Side-chain swaps in a nanobody designed against a PadR N-terminal domain-containing protein

The target was a transcription regulator PadR N-terminal domain-containing protein from Bacillota.

Target sequence: MLPSQMMKGILDNCILIVIAQEDTYGYDISQKLKSYGFSDISEGTIYPLLLRLEKNGCINSEFRKSASGPNRKYYTITKAGHLEIQDFMKHWKELQQGVAAVMGGYAYES

Starting nanobody, numbered sequentially along the chain: QVQLVESGGGSVQAGGSLRLSCAASGSTSSIKAMGWFRQAPGKEREGVAALILKHEVPYYADSVKGRFTVSLDNAKNTVYLQMNSLKPEDTALYYCAASRLRLLLEISPSSFDYWGQGTQVTVSA

Predicted starting complex, target first:
């Protein structure tokens, strides 16, 4: 489990990336993040972030009918959300390179 | 199966312009991104530009930013590469490629599932 201080400012973009790969809903997002190693992520953690992302115009939501369950609030990514991910990937690359250099180039060139 | 057909290659003097086209046919509903790669003699294939088809989000290599523009004609399943201010260093075989990925983390050959045969671009001094 990653410390919350290391997660600060990153989780919004992880949520955006999940939604960009497939339109989905809050529970599914939490399960996918858990499977990627964010073991203490819950819907309660996710929902405030989804509200912020929607308010900022990075995602839209709509209710969709389900063949096998209740209607669910699905999220879709906007162009602004895609551009935010693109910017995040650029800065993440810069961060990874900087940290790798500090650590003596460990595994960076692989 | 997806088929990609490039056109628009040719020879031009430095400073000139060319527009490459890539038409996609076949099972195109699975295509979520299209892009352009190039390979100069003796060099590895490198990413040039790509477009996420939903919302038409572009990606560019640093070496072509501001000179090249990628765009989509969605009605024709055709992606274009407008190449302006061409330099001799842009001389290469240009490939169209398509991906089933809805998100590109980088313009890398491993992210693309389908490839065209390539069209030659030659820029003379």
């Amino acid at each position: 489990m990653l410390p919350s201080q290391m997660m600060k400012g990153i989780l919004d973009n992880c949520i955006l990336i999940v939604i960009a790969q497939e339109d989905t809903y809050g529970y599914d997002i939490s399960q996918k993040l858990k499977s990627y190693g964010f073991s203490d992520i819950s819907e309660g953690t996710i929902y405030p972030l989804l509200l912020r992302l929607e308010k900022n115009g990075c995602i839209n939501s709509e209710f969709r009918k389900s063949a096998s369950g209740p209607n669910r609030k699905y999220y879709t990514i906007t162009k602004a959300g895609h551009l935010e991910i693109q910017d995040f990937m650029k800065h993440w690359k810069e961060l990874q390179q900087g940290v790798a250099a500090v650590m003596g180039g460990y595994a960076y060139e692989s | 199966q997806v088929q990609l057909v490039e056109s628009g290659g040719g020879s031009v003097q430095a400073g000139g312009s060319l527009r490459l086209s890539c038409a996609a046919s076949g099972s195109t509903s699975s295509i979520k991104a299209m892009g352009w790669f190039r390979q100069a003699p003796g060099k590895e294939r490198e990413g040039v530009a790509a477009l996420i088809l939903k919302h038409e989000v572009p990606y560019y290599a640093d070496s072509v930013k501001g000179r090249f523009t990628v765009s989509l004609d969605n009605a024709k399943n055709t992606v274009y590469l407008q190449m302006n201010s061409l330099k001799p260093e842009d001389t290469a075989l240009y490939y169209c490629a398509a991906s089933r990925l809805r998100l590109l983390l980088e313009i890398s050959p491993s992210s693309f599932d389908y490839w065209g045969q390539g069209t030659q671009v030659t820029v003379s001094a």

All structures and binding outcomes were predicted by computation, and none was measured.

Round 1. The double swap p.Arg102Leu + p.Glu106Asp was tried in the binder's CDR3, and predicted binding dropped sharply from that of the starting design. Arg102 had hydrogen-bonded to the backbone of target Ala20 and Gln21, lain against Gln21 and Glu22, and formed a salt bridge with Asp23. Binder Glu106 had only grazed target Lys93. The variant could not be placed reliably on the target. Leucine offers neither charge nor side-chain hydrogen bonds, making the loss of arginine a plausible cause, although the swaps were not separated. The starting design remained the incumbent.

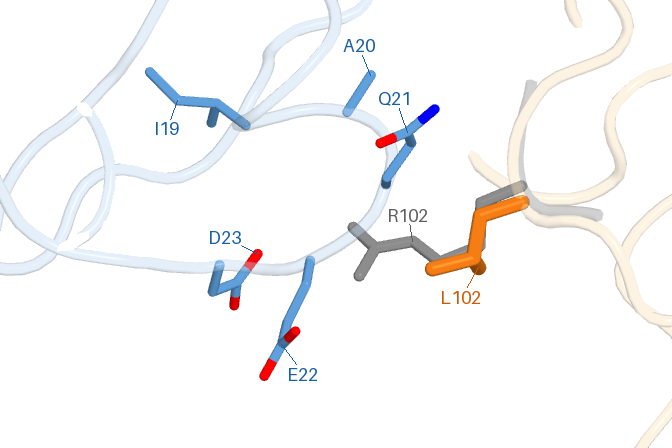
The p.Arg102Leu swap beside target Ile19 to Asp23, with the old side chain in gray, the new one in orange and target residues in blue. Each close-up shows one of several predicted models, with close polar atoms joined by dashes; the text follows the consensus of the predictions, so the two can differ.

Round 2. The CDR2 swap p.Val57Gln was predicted to underperform the incumbent by a wide margin. Valine had rested against His82, on a target helix, whereas the glutamine variant had no dependable bound structure. A longer, polar side chain may have been a poor substitute for a compact hydrocarbon against the histidine ring. Val57 was retained.

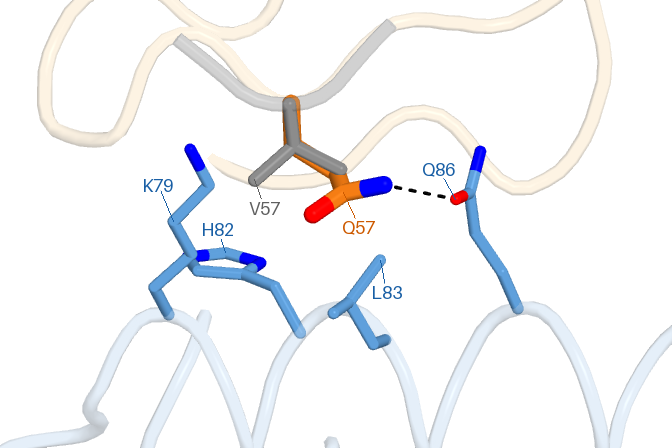
The p.Val57Gln swap with target Lys79, His82, Leu83 and Gln86.

Round 3. The predicted effect of p.Val57Tyr was much weaker binding. Valine's contact with target His82 again gave way to an uncertain placement. Tyrosine can stack with histidine, but its bulk may have been too great for this site, and the swap was discarded.

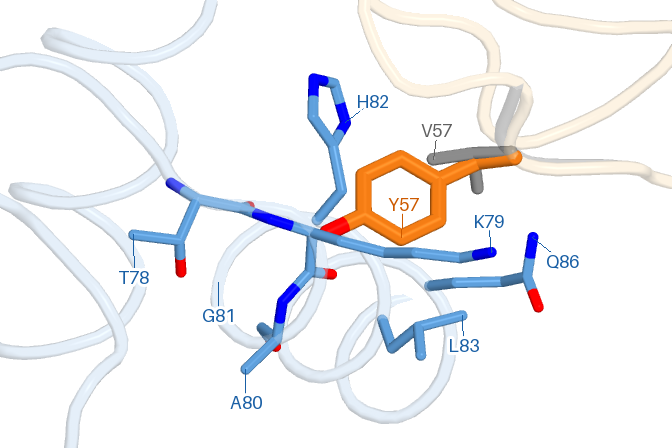
The p.Val57Tyr variant laid onto the earlier design's pose, near target Thr78 to Leu83 and Gln86.

Round 4. The computed outcome of p.Val57Thr was a large loss in engagement of the target. No trustworthy complex emerged to show what became of the contact with target His82. Threonine has nearly the shape of valine, with a hydroxyl in place of a methyl group, so size alone could not account for the results at this position. Nonpolar character probably mattered too, and valine stayed.

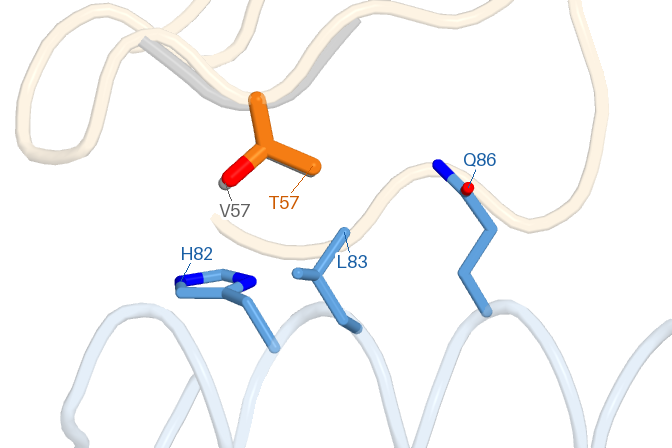
The p.Val57Thr variant laid onto the earlier design's pose, near target His82, Leu83 and Gln86.

Round 5. Modelled engagement of the target by the p.His55Trp variant intensified. In CDR2, His55 had hydrogen-bonded to the backbone of Ile77, on a target strand, and leaned on target Lys79. Tryptophan kept both interactions and added packing against Ile77 and His82. Binder Arg102 also gained a hydrogen bond to the backbone of target Ile19. The indole apparently covered more surface while still supplying a ring NH as donor. This variant became the incumbent.

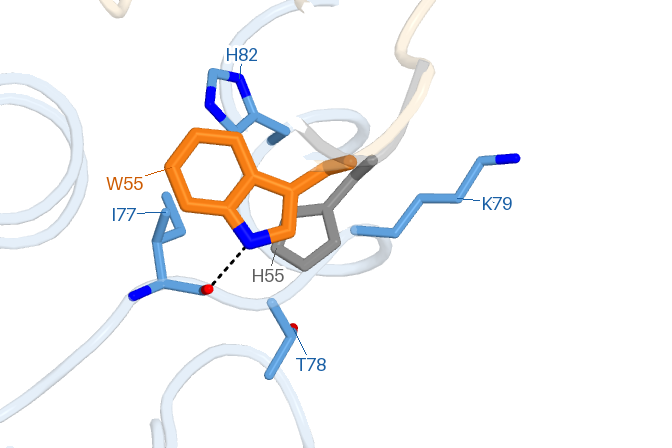
The p.His55Trp swap with target Ile77, Thr78, Lys79 and His82.

Round 6. The p.Trp55Ser variant was expected to bind far less avidly than the incumbent. Tryptophan had spanned target Ile77, Lys79 and His82, but with serine the binder found no reliable position. Serine can donate a hydrogen bond, yet it was probably too short to reach the Ile77 backbone or replace the ring's surface. Trp55 was kept.

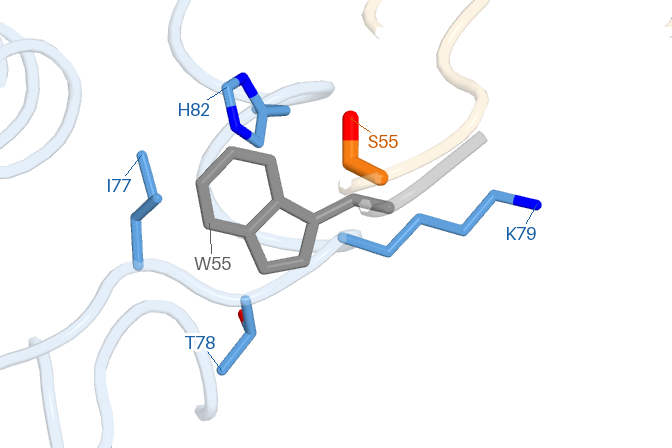
The p.Trp55Ser swap with target Ile77, Thr78, Lys79 and His82.

Round 7. When p.Tyr59Asp was tried in CDR2, predicted binding fell. Tyrosine had packed against Gln86 of the target helix, which aspartate scarcely reached. Binder Trp55 also lost its hydrogen bond and packing with target Ile77, and binder Val57 lost contact with target His82. These wider changes suggested that tyrosine helped to seat the whole loop, and it was retained.

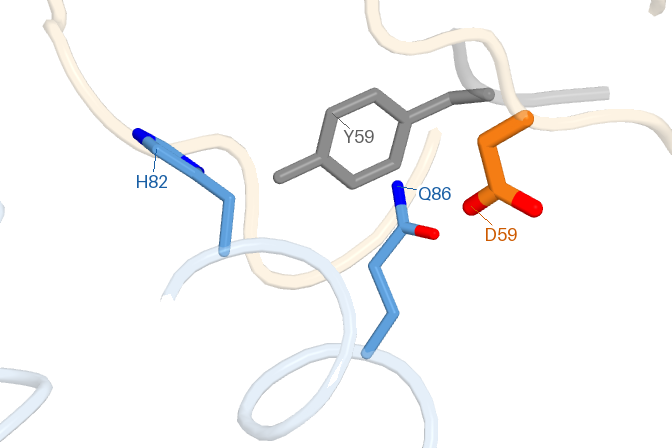
The p.Tyr59Asp swap with target His82 and Gln86.

Round 8. The combination p.Leu53Ile + p.Trp55His was predicted to underperform the incumbent. Neither leucine nor isoleucine at binder position 53 touched the target consistently. His55 preserved the hydrogen bond to target Ile77 and lay against Thr78 and Lys79, but lacked tryptophan's packing on Ile77 and His82. Binder Arg102 lost its bonds to the backbone of target Ile19 and Ala20, along with its packing on Glu22. The result agreed with round 5 in favoring the larger ring, though an indirect effect of Ile53 could not be excluded. Neither swap was adopted.

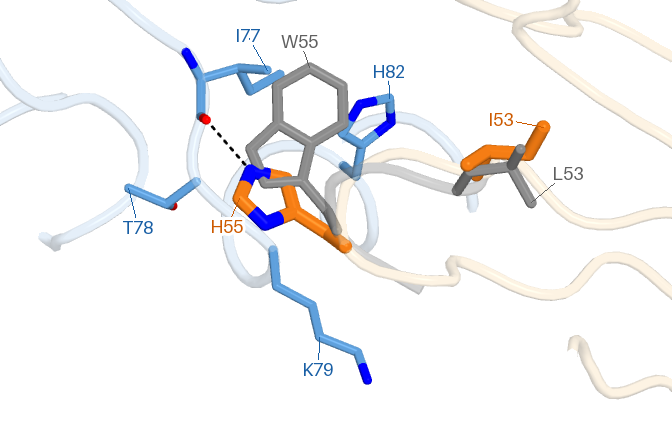
The p.Leu53Ile + p.Trp55His swaps, with target Ile77, Thr78, Lys79 and His82.

Round 9. The expected effect of p.Tyr59Trp was weaker binding. Despite its size, tryptophan only brushed target Gln86, where tyrosine had packed. The hydrogen bond from binder Trp55 to target Ile77 disappeared, as did the packing of binder Arg102 on target Glu22. An aromatic ring was apparently insufficient without the appropriate shape, and Tyr59 stayed.

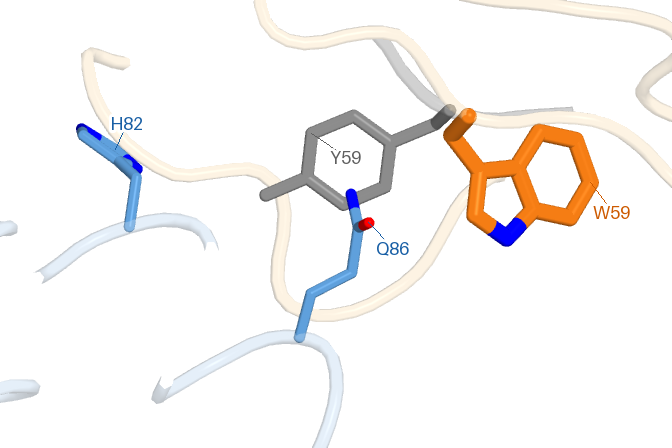
The p.Tyr59Trp swap with target His82 and Gln86.

Round 10. The computed outcome of p.Tyr59Met was a loss in engagement. Methionine made only marginal contact with target Gln86, and the backbone of neighboring binder Pro58 lost its hydrogen bond to that residue. A flexible hydrophobic chain seemed unable to support the glutamine as tyrosine's flat ring had. The incumbent was unchanged.

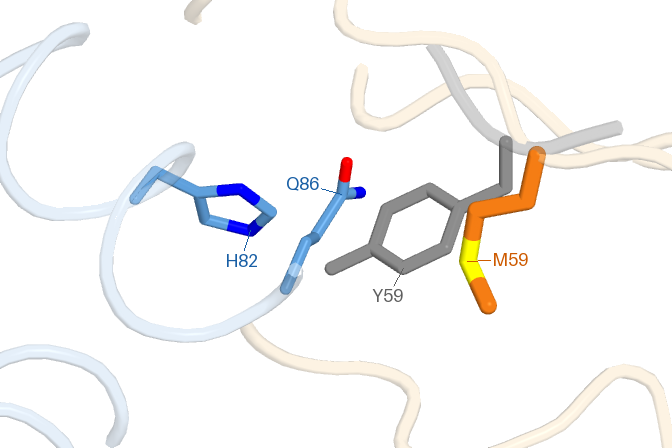
The p.Tyr59Met swap with target His82 and Gln86.

Round 11. Modelled engagement by the p.Ile52Leu + p.Leu103Glu variant intensified greatly. In CDR2, Leu52 packed against target His82 as isoleucine had. In CDR3, Leu103 had contacted target Ile17, Ala20, Gln21, His82 and Ile85. Glutamate kept the packing on Ala20, His82 and Ile85 and added a hydrogen bond to His82, while binder Leu105 picked up contact with Ile17. Glutamate plausibly suited this mixed surface because its methylene groups could lie against nonpolar residues while its carboxylate met the histidine. Neither swap was tested alone, so the credit belonged to the pair, and both passed into the new incumbent.

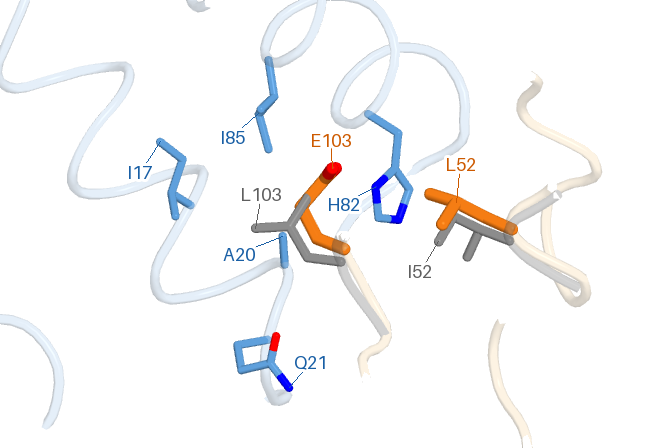
The p.Ile52Leu + p.Leu103Glu swaps, with target Ile17, Ala20, Gln21, His82 and Ile85.

Round 12. The p.Leu52Gln + p.Glu106Gln variant was expected to bind far less avidly than the incumbent. Gln52 still lay against target His82, but brought a polar amide to a hydrocarbon contact. Binder Glu106, which in the incumbent formed a salt bridge with target Lys93, gave way to a neutral residue with no stable contact. Binder Trp55 also lost its packing on target Ile77. This round alone could not apportion the loss, and both swaps were dropped.

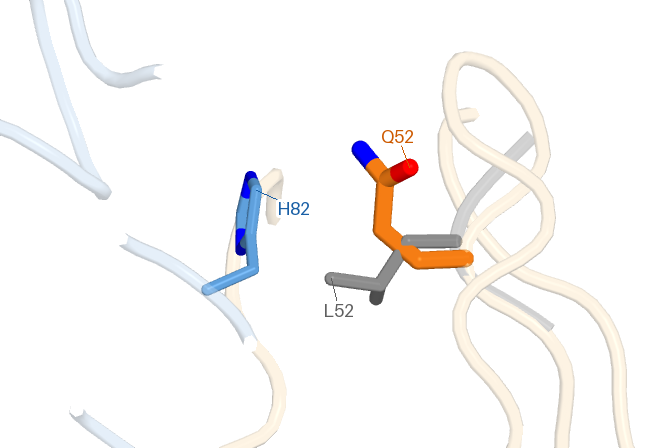
The p.Leu52Gln swap with target His82.

Round 13. With p.Arg102Glu, predicted binding dropped steeply. Arginine had hydrogen-bonded to the backbone of target Ile19 and Ala20, packed along Ala20, Gln21 and Glu22, and paired with Asp23. Glutamate merely skimmed target Ala20, Gln21 and His82. It could not donate bonds to backbone carbonyls, and its charge was probably repelled by the acidic Glu22 and Asp23. This isolated swap supported the reading of round 1, and Arg102 was kept.

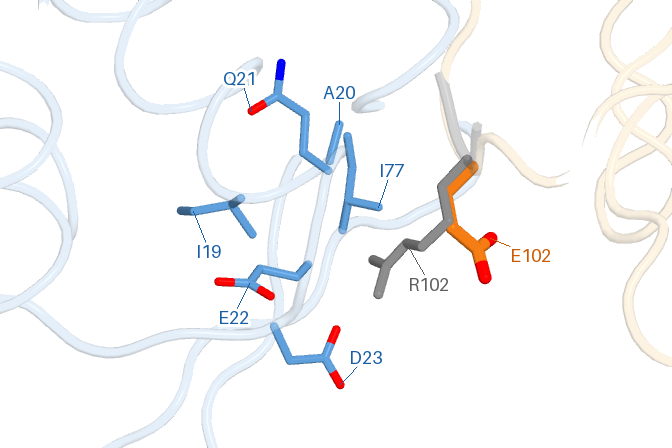
The p.Arg102Glu swap with target Ile19 to Asp23 and Ile77.

Round 14. On its own, p.Glu106Gln was predicted roughly to match the incumbent, which stayed in place. The salt bridge to target Lys93 vanished, and glutamine made no lasting contact instead. The bridge therefore appeared to contribute little, as is common for charge pairs exposed to water. By inference, the large loss in round 12 arose chiefly from p.Leu52Gln, alone or in combination, even though Gln52 had stayed in contact with target His82.

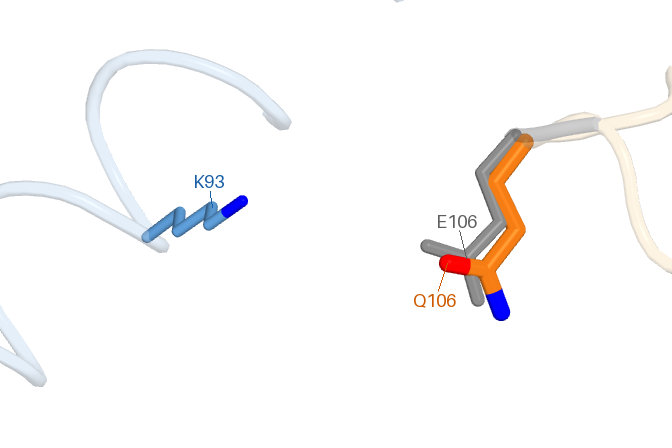
The p.Glu106Gln swap with target Lys93.

Round 15. The predicted effect of p.Tyr59His + p.Leu101Ala was much weaker binding. Histidine kept little of tyrosine's contact with target Gln86. In CDR3, Leu101 had lightly touched target Gln21, and alanine made no consistent contact. Binder Glu103 also ceased to pack against target His82. The smaller ring fitted the pattern at position 59, but leucine might also have supported the CDR3 conformation, so the cause remained unresolved. Neither swap was carried forward.

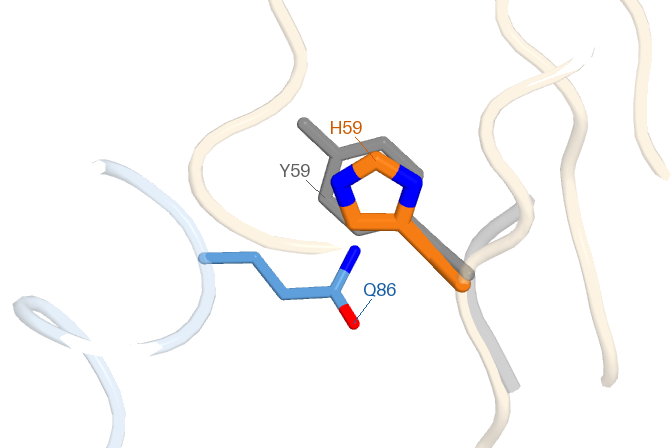
The p.Tyr59His swap with target Gln86.

Round 16. The computed outcome of p.Tyr59Ser + p.Glu103Tyr was a large loss in engagement. Serine hardly reached target Gln86, against which tyrosine had lain. Tyr103 packed on target Ala20, Gln21 and Ile85, but lacked glutamate's packing and hydrogen bond with His82. Binder Leu105 lost contact with target Ile17, and binder Glu106 lost its bridge to target Lys93. The bulky ring may have displaced CDR3 while serine loosened CDR2, although their shares were unknown. The incumbent stood.

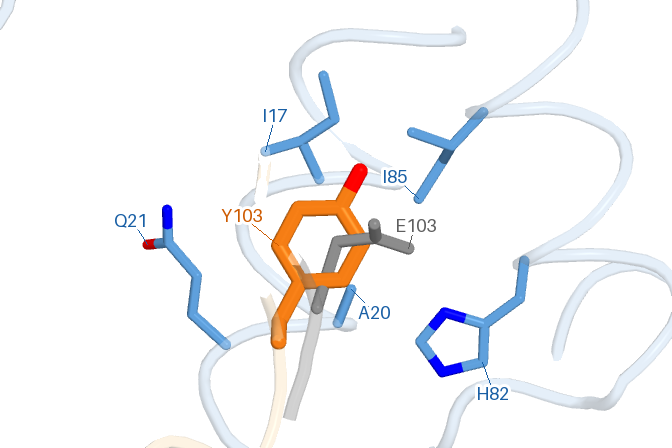
The p.Glu103Tyr swap with target Ile17, Ala20, Gln21, His82 and Ile85.

Round 17. Modelled engagement by the p.Val57Pro variant waned markedly. Valine had packed against target Lys79 and His82, while the proline variant yielded no credible complex. Proline is compact and nonpolar, but it restricts the backbone and, directly before binder Pro58, may have distorted CDR2. With rounds 2 to 4, this suggested that the site depended on size, nonpolar character and backbone geometry together. Val57 was retained.

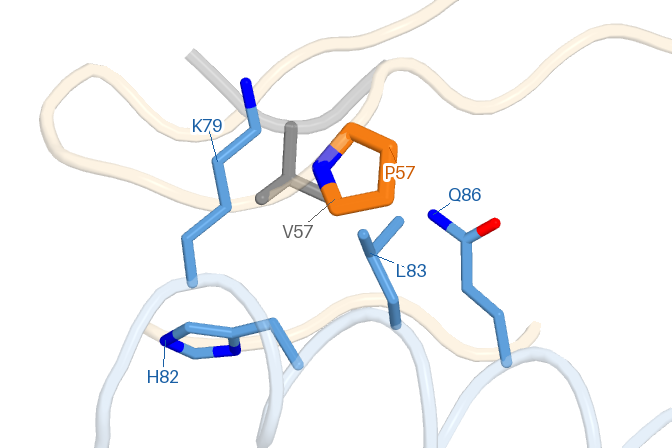
The p.Val57Pro variant laid onto the earlier design's pose, near target Lys79, His82, Leu83 and Gln86.

The best design overall was that of round 11, carrying p.Ile52Leu + p.His55Trp + p.Leu103Glu. It was predicted to bind far better than the starting nanobody, and its interface was modelled with confidence.

Final sequence: QVQLVESGGGSVQAGGSLRLSCAASGSTSSIKAMGWFRQAPGKEREGVAALLLKWEVPYYADSVKGRFTVSLDNAKNTVYLQMNSLKPEDTALYYCAASRLRELLEISPSSFDYWGQGTQVTVSA

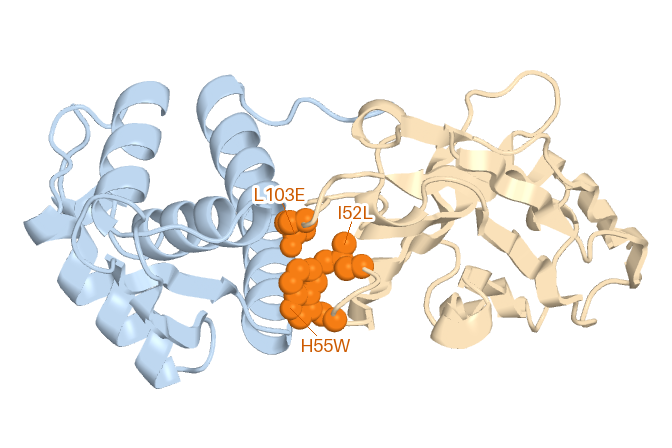
The whole final complex, with the target in pale blue, the binder in pale orange and the side chains that differ from the start as orange spheres.

The predictions favored a binder that surrounded target His82 with both CDR2 and CDR3. In CDR2, they favored a nonpolar residue, leucine in the best design, at position 52 against His82, and tryptophan at 55 to bond with the Ile77 backbone and cover Thr78, Lys79 and His82. Valine at 57 and tyrosine at 59 were preferred to every replacement tried, with Tyr59 and the backbone of Pro58 holding target Gln86. In CDR3, the predictions favored arginine at 102 for the backbone of target Ile19 and Ala20 and the charge of Asp23. Glutamate at 103, introduced together with Leu52, bonded to His82, while Leu105, never varied, covered target Ile17 and Met89. The charge at binder position 106 appeared dispensable. The choices to avoid, on these predictions, were a small side chain at 55, a polar, bulky or backbone-restricting one at 57, any of the tested replacements at 59 and an acidic residue at 102. Evidence from paired swaps argued less directly against glutamine at 52, leucine at 102 and tyrosine at 103.